Binding the phage gp6-like head-tail connector protein at this site poses a problem of mixed chemistry. Acidic, basic and aliphatic side chains lie close together, and an antibody Fv that covers them must compensate for the water it strips from charged groups.

Target sequence: MSAPPILTTADIAAASGGQVADGDPRIKVLLDAATEAARAWAGWHIAPVVEETMLLDGEGGQSLSLPTGRLLSAADLTVDGEVVDPALWDWSGAGMIRLRRGRFPDRFRAVQVAVRHGWETCPPLAGVVTAQVLAVLASPMGATREQAGQVSVTWGRSGLTMTGEDMQALAPYRLQNWA

Starting Fv: VH: EVKLEESGGGLVQPGGSMKLSCAASGFDFSKKSMDWVRQSPEKGLEWVAEISKLFGKLAIHYAESVKGRFTVSRDDSKSSVYLQMNSLRAEDTGIYYCSGNGLEYWGQGTLVTVSA VL: QVVLTQSPGIMSASPGEKVTITCSASSSVFFVYWFQQKPGTSPKLWIYSTSNLASGVPARFRGSGSGTSYSLTISRMEAEDAATYYCQQNDEDTATFGGGTKLEIK

Here is the predicted structure of the unmutated complex.
């Protein structure tokens, strides 16, 4: 399962101020990698709005937390292969579902729900991804390893690491229980 | 069009028994939750009991005030739900509504009066 | 069990006035539901899952809240809004209703 990209290669080329051409084959690879890194850190795709069916463990409680920070709709709740009457459960925009009565089974992969979720746009995510891609594209100028005795320096790939500033910008979009 | 029609109410002495019925039509009764809710001037609306199917099994719950004295049941072939009320008390007096689909559908109610 | 306390018990409002009815829970609940009842009729589901309007409910109604504090708001009172409103919740295999708020038109 993969969520749609939030930026195009043209967006990256424009953000470089023309330093990198839209047709540069590195842009797509780096853009995909940076987007995946930010989403992995956050615990979910963040943006855009997508529809998917989630498969979840039952945890024995009356409520279940979905892996989303913004739930727009939930339907077709199925537990152990049985569709649950819509009148017997509710959901919240924060990504919780709750049985009006009873409890979910305490069993792996017992719960299925169809959802529509995500933010329409997320400028902070776009900013973090753009900055990471541009940092990597700028890094390789001296990335020829000057190797006689210089084993400690590897260029280029550190730009895809989430920085403290990136984490601070994306913190509002990170799942609360994601570790 | 959804219809719920309660019957069986009336006057009963304290300690007595009474059975209420609710006939349903206009929806797929066999798959829906059904509730009994009562109303009195003193207490307002008070949920009494639920009977539903959850994960393929019958699920039944009662308000603490009626547990052990009231029994809810259903007959899916007759699209009907029932409330057997035993050991009735004055505080059980009220209008008893049949409600369905998570309190979305409501009948017009049947009056139960528990008085010496 | 969770006790729901509604405030006020009775109130009056003029046409066009903003109305707020509160529902306070004795412990945190997930969702609150609101029912409207007019004299001589059965209750009607009005607001479900705290903030969603039931079918046919005018857009001037709004539900809000979380935890232990919930409210129903009418942005501009109309004569047909005069009714008794009950809040309700479904925690722990039981349901409870608030005591009701009777809303009258001036």
């Amino acid at each position: 399962m993969s969520a749609p990209p939030i930026l195009t290669t043209a967006d990256i080329a424009a953000a470089s101020g023309g330093q990198v051409a839209d047709g540069d084959p590195r842009i797509k690879v780096l853009l995909d990698a940076a987007t995946e890194a930010a989403r992995a850190w956050a615990g979910w795709h963040i943006a855009p709005v997508v529809e998917e069916t989630m498969l979840l463990d039952g945890e024995g409680g009356q409520s279940l937390s979905l892996p989303t920070g913004r739930l727009l709709s939930a339907a077709d709740l199925t537990v152990d292969g049985e569709v649950v009457d819509p009148a017997l459960w509710d959901w919240s925009g924060a990504g919780m579902i709750r049985l009006r009565r009873g409890r979910f089974p305490d069993r792996f992969r017992a719960v299925q729900v169809a959802v529509r979720h995500g933010w329409e746009t997320c400028p902070p995510l776009a900013g973090v991804v753009t900055a990471q891609v541009l940092a990597v594209l700028a890094s390789p100028m001296g990335a020829t390893r000057e190797q006689a005795g210089q084993v400690s320096v590897t260029w280029g790939r550190s730009g895809l690491t989430m920085t403290g500033e990136d984490m601070q910008a994306l913190a509002p979009y990170r799942l609360q229980n994601w570790a | 069009e959804v219809k719920l029609e309660e019957s069986g109410g009336g006057l009963v002495q304290p300690g007595g028994s009474m059975k209420l019925s609710c006939a349903a039509s206009g929806f797929d009764f066999s798959k829906k939750s059904m509730d009994w809710v009562r109303q009195s001037p003193e207490k307002g609306l008070e949920w009494v009991a639920e009977i539903s199917k959850l994960f393929g099994k019958l699920a039944i719950h009662y308000a603490e005030s009626v547990k052990g004295r009231f029994t809810v049941s259903r007959d899916d072939s007759k699209s009907s739900v029932y409330l057997q009320m035993n050991s009735l008390r004055a505080e059980d007096t009220g209008i008893y509504y049949c409600s369905g689909n998570g309190l979305e559908y409501w009948g017009q109610g049947t009056l139960v009066t528990v008085s010496a | 069990q969770v006790v729901l306390t509604q405030s006020p018990g009775i109130m009056s409002a003029s046409p066009g006035e903003k109305v707020t009815i509160t529902c306070s829970a004795s412990s945190s609940v997930f969702f609150v539901y609101w029912f409207q009842q007019k004299p001589g009729t059965s209750p009607k589901l009005w607001i479900y899952s705290t903030s969603n309007l039931a079918s046919g409910v005018p857009a001037r109604f709004r539900g809000s809240g979380s935890g232990t504090s919930y409210s129903l708001t009418i942005s501009r009172m109309e004569a047909e809004d005069a009714a008794t409103y009950y809040c309700q919740q479904n925690d722990e295999d039981t349901a409870t209703f608030g005591g009701g708020t009777k809303l009258e038109i001036k």

Binder residues are marked heavy or light, and unmarked residues belong to the target. Numbering is sequential along each chain. All structures, and all gains, losses and neutral effects, are computational estimates rather than measurements.

## Design 1

Heavy S33R is combined with light F30Y/Y33A/D91L. Originally, heavy S33 grazes D85, A87 and L88, while light F30 lies against S63, M96 and R98. Light Y33 hydrogen-bonds to D90 and contacts R100, and light D91 forms a salt bridge with R98.

The replacements leave the predicted hold looser than that of the starting Fv, which remains the baseline. No reliable pose emerges. Lost polar contacts may contribute, but no single replacement can be blamed.

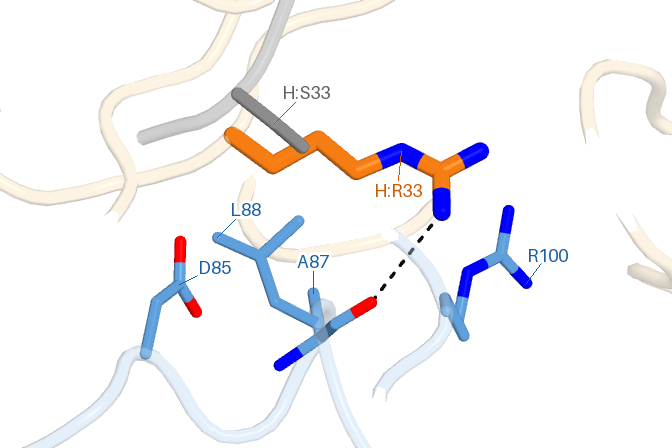
Heavy S33R near D85, A87, L88 and R100, with the old side chain gray, the new one orange and target residues blue. Only one of the repeated predictions is pictured each time, with dashes for its possible hydrogen bonds; a bond that most other predictions lack is treated as absent in the text.

## Design 2

Heavy F55L replaces a CDR-H2 ring that rests on V79, V84 and L99. After this change, the Fv is predicted to bind more loosely, and the baseline stands. The pose is uncertain, but leucine may be too small to cover this hydrophobic patch.

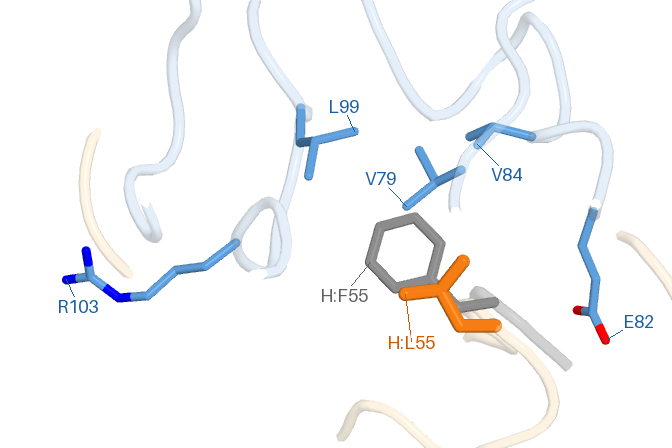
Heavy F55L with V79, V84 and L99.

## Design 3

Heavy S33F enlarges the CDR-H1 serine that skims D85, A87 and L88. Its computed effect is to boost binding, and this design becomes the baseline.

The ring packs against L88, R101 and G102, probably filling space that serine leaves open. Elsewhere, heavy K31, heavy F55 and light N90 gain contacts, while heavy W47, heavy S52 and heavy H61 lose theirs.

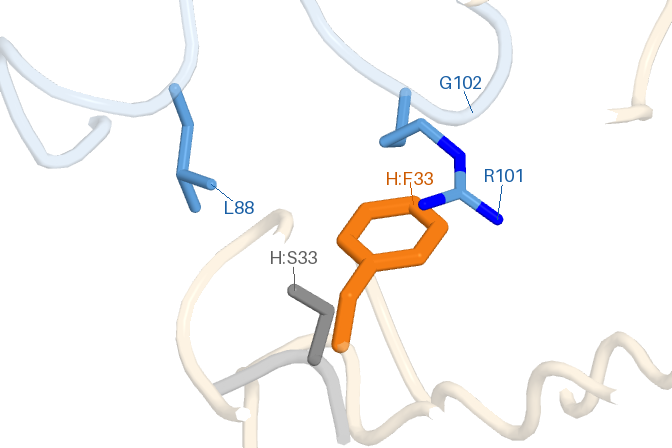
Heavy S33F with L88, R101 and G102, the old binder superimposed on the new pose.

## Design 4

Heavy F55Y adds a hydroxyl to the ring that now contacts V79, V84, L99 and P105. The Fv ends up binding worse in the prediction, so phenylalanine stays. Of those partners, tyrosine keeps only V79, suggesting that the hydroxyl is poorly accommodated in this setting.

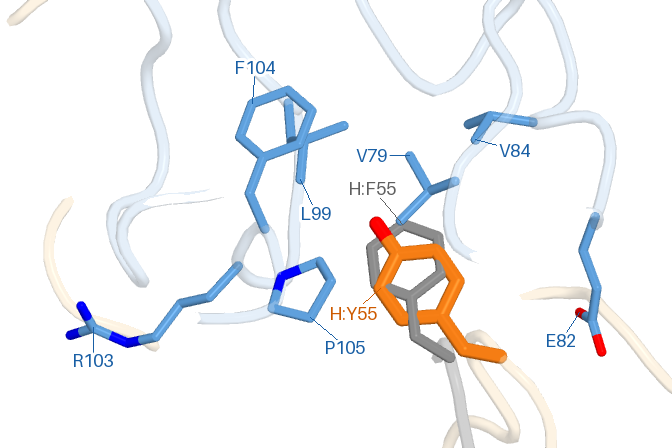
Heavy F55Y with V79, V84, L99 and P105.

## Design 5

Heavy F33L/L103I accompanies light N52R/D91L. In the baseline, heavy F33 contacts L88, R101 and G102, and light D91 pairs with R98. Heavy L103 only brushes R100 and R101, as light N52 does D90.

The set loosens the modelled hold and is dropped. Light R52 gains a salt bridge to D90, but the one to R98 disappears and heavy L33 retains only R101. The losses plausibly outweigh the gain.

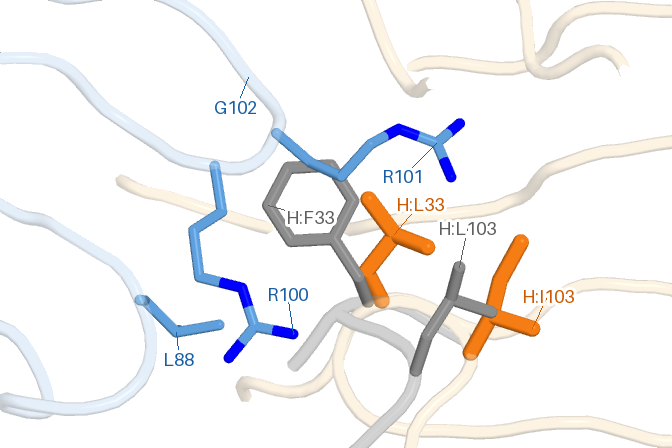
Heavy F33L/L103I with L88, R100, R101 and G102.

## Design 6

Light F31P replaces a CDR-L1 ring lying against D90. Afterwards, the Fv is expected to bind far more loosely, and the baseline is retained. No dependable pose is available, though proline removes aromatic surface and may also distort the loop backbone.

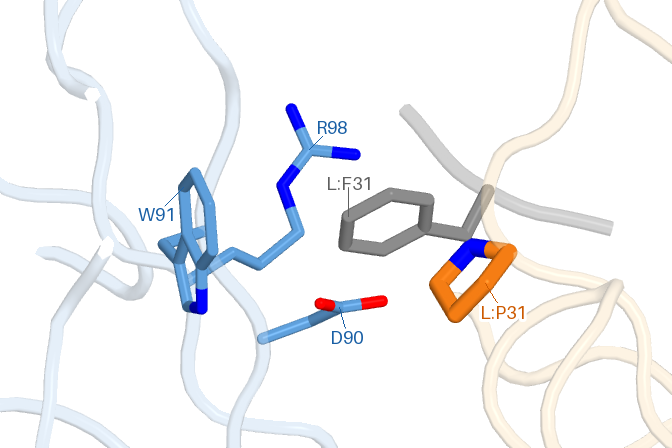
Light F31P with D90, W91 and R98.

## Design 7

Heavy N101Y is joined by light Y33L/N90S/E92Q. Beforehand, heavy N101 hydrogen-bonds to D85, light Y33 contacts R100, and light E92 grazes Q62 and R98. Light N90 lies against R100 and R101 and makes a backbone hydrogen bond to Q62.

The predicted effect is reduced binding, and none is kept. Heavy Y101 preserves the D85 bond and adds packing, light L33 still meets R100, and light Q92 bonds to Q62 through its backbone. However, light S90 loses both arginines and heavy K32 loses its salt bridge to D85, which may account for the decline.

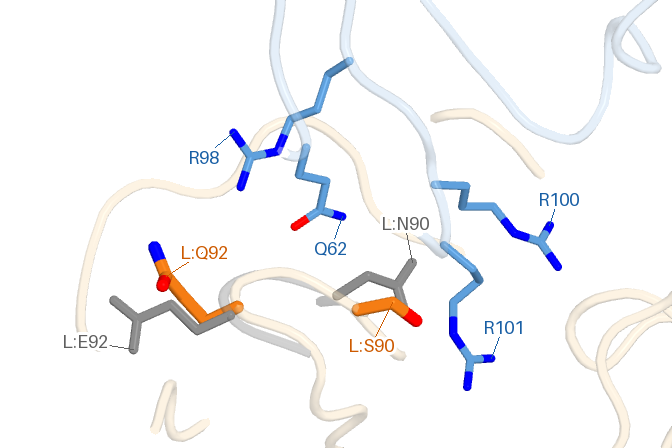
Light N90S/E92Q with Q62, R98, R100 and R101.

## Design 8

Heavy N101K comes with light N90Q/D91R/D93Q. Heavy N101 bonds to D85 and light N90 contacts R100 and R101, while light D91 and light D93 pair with R98 and R103, respectively.

The Fv is computed to end up binding worse, leaving the baseline in place. Light Q90 hydrogen-bonds to R101, but both salt bridges and the D85 bond are gone. Adding positive charge opposite an arginine-rich surface is probably unfavorable.

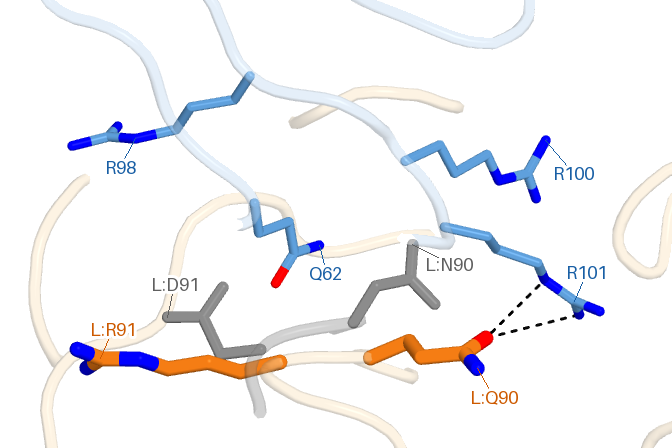
Light N90Q/D91R with Q62, R98, R100 and R101.

## Design 9

Heavy D28P alters a CDR-H1 residue with no persistent target contact. It leaves the predicted hold about as it was and is not adopted. Proline makes no stable contact either, consistent with a position outside the interface.

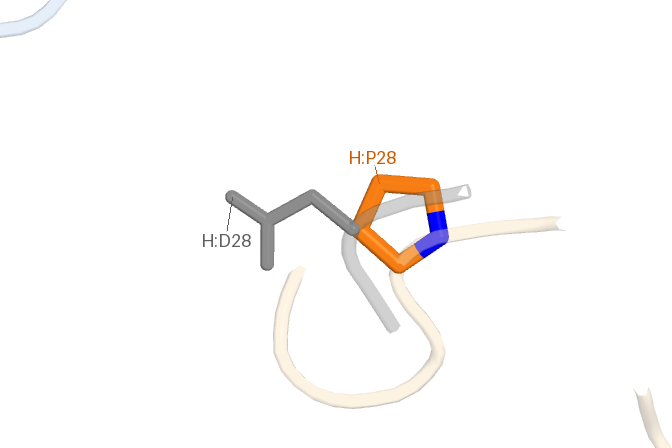
Heavy D28P, with no target residue near enough to draw.

## Design 10

Light T94S removes a methyl group from a CDR-L3 residue that does not steadily engage the target. After this replacement, the Fv is predicted to bind much as before, and the baseline is unchanged. Serine also finds no partner. Packing between heavy F33 and G102 and between heavy E50 and R101 lapses, apparently at little cost.

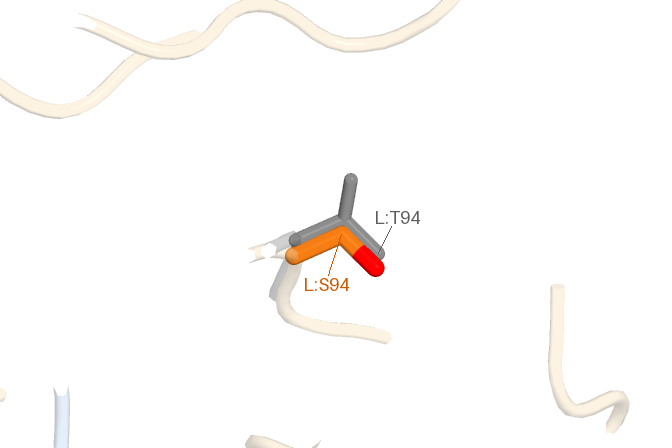
Light T94S, with no target residue within drawing range.

## Design 11

Heavy S52Y/F55Y is combined with light N90D/T94S. In the baseline, heavy S52 and light T94 lack stable contacts, heavy F55 covers V79, V84, L99 and P105, and light N90 engages Q62, R100 and R101. Together, the replacements greatly boost predicted binding, and all four enter the baseline.

Heavy Y52 packs against L88 and R101. Heavy Y55 contacts V79 and V84 and hydrogen-bonds to the R103 backbone, while heavy L54 gains V84 and L88. Light D90 forms salt bridges with R100 and R101, although heavy D35 loses its own to R101. The backbones of light D90 and light S94 bond to R98 and R101, respectively.

Charge pairing and broader packing are likely contributors, but neither is isolated. Heavy F55Y alone is unfavorable and light T94S alone is neutral, so their new hydrogen bonds appear to depend on the accompanying changes.

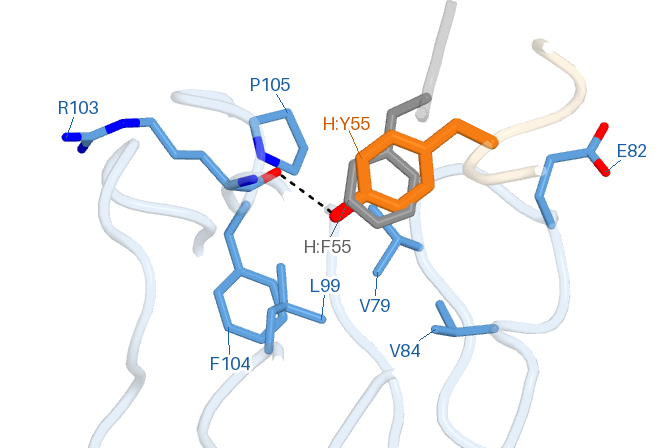
Heavy F55Y with V79, V84, L99 and R103.

## Design 12

Heavy G56L adds a side chain where CDR-H2 only skims E82. The Fv ends up with about the same predicted binding, and glycine stays. Leucine rests against E82, and light D91 gains a backbone hydrogen bond to R101. These extra contacts bring no evident benefit, perhaps partly because glutamate is a poor partner for leucine.

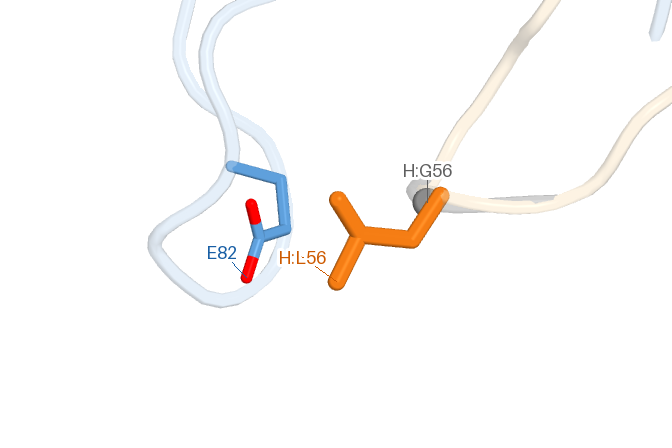
Heavy G56L beside E82.

## Design 13

Heavy F33S/Y52S/E104L and light D90N restore three starting residues and alter heavy E104, which has no lasting contact. Both outgoing rings lie against L88 and R101, and light D90 pairs with R100 and R101.

The set leaves the modelled hold looser and is not retained. The pose shifts, the serines contribute little contact, and light N90 still engages R100 but forms no salt bridge. Heavy L104 reaches A87 and L88, apparently without making up for the combined losses.

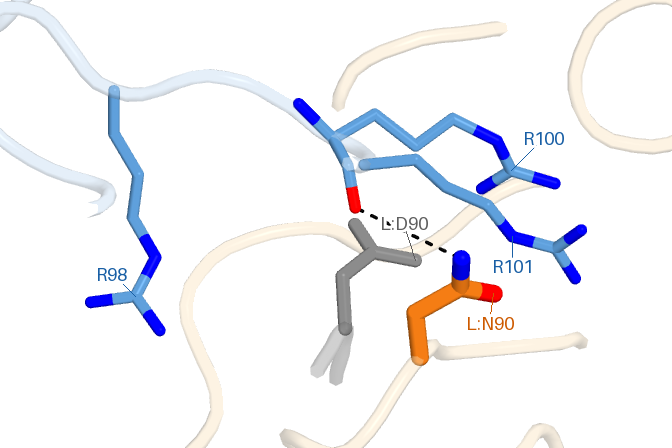
Light D90N with R98, R100 and R101.

## Design 14

Heavy Y52H/Y55F is paired with light F30Y/E92G. Heavy Y52 contacts L88 and R101, heavy Y55 engages V79, V84 and the R103 backbone, and light F30 covers S63, M96 and R98. Light E92 touches Q62, shares a backbone hydrogen bond with G102 and forms a salt bridge with R103.

After these changes, the Fv is expected to bind far more loosely, and the baseline holds. Heavy H52 makes only glancing contact, light Y30 loses S63, and light G92 has just a backbone bond to Q62. Heavy F55 packs broadly but lacks the hydrogen bond, and heavy L54 disengages. Losses on both chains probably add up, even though light D93 takes over the R103 salt bridge.

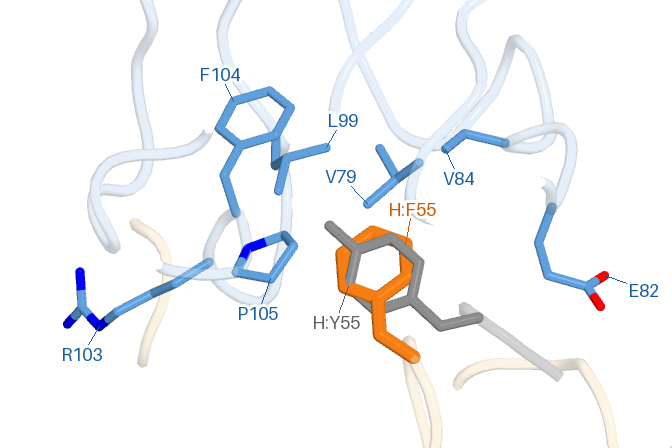
Heavy Y55F with V79, V84, L99 and R103.

## Final design and site preferences

Design 11 is the best overall, carrying heavy S33F/S52Y/F55Y and light N90D/T94S. It is predicted to bind far better than the starting Fv, and its interface is modelled with moderate confidence.

Final Fv: VH: EVKLEESGGGLVQPGGSMKLSCAASGFDFSKKFMDWVRQSPEKGLEWVAEIYKLYGKLAIHYAESVKGRFTVSRDDSKSSVYLQMNSLRAEDTGIYYCSGNGLEYWGQGTLVTVSA VL: QVVLTQSPGIMSASPGEKVTITCSASSSVFFVYWFQQKPGTSPKLWIYSTSNLASGVPARFRGSGSGTSYSLTISRMEAEDAATYYCQQDDEDSATFGGGTKLEIK

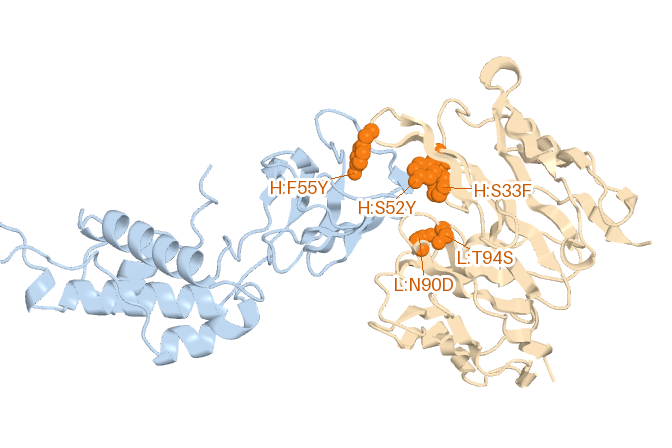
The final complex, with the target pale blue, the binder pale orange and side chains that differ from the start as orange spheres.

On the heavy chain, the predictions favor large aromatic residues at positions 33 and 52, against L88 and R101. Only heavy S33F shows a benefit in isolation. V79 and V84 suit a ring at heavy 55, with tyrosine favored only in combination. Heavy L54 extends this packing, and heavy E50 pairs with R101.

On the light chain, they favor acidic residues at positions 90 and 92, facing the target loop that carries R100, R101 and R103. The rings of light F30, light F31 and light Y33 cover the adjoining strands and R100, and the hydroxyls of light Y33 and light S49 suit target D90.

The predictions argue against proline at light 31 and leucine at heavy 55. Less directly, because the evidence comes from combined replacements, they disfavor shrinking the other interface rings or stripping negative charge from CDR-L3.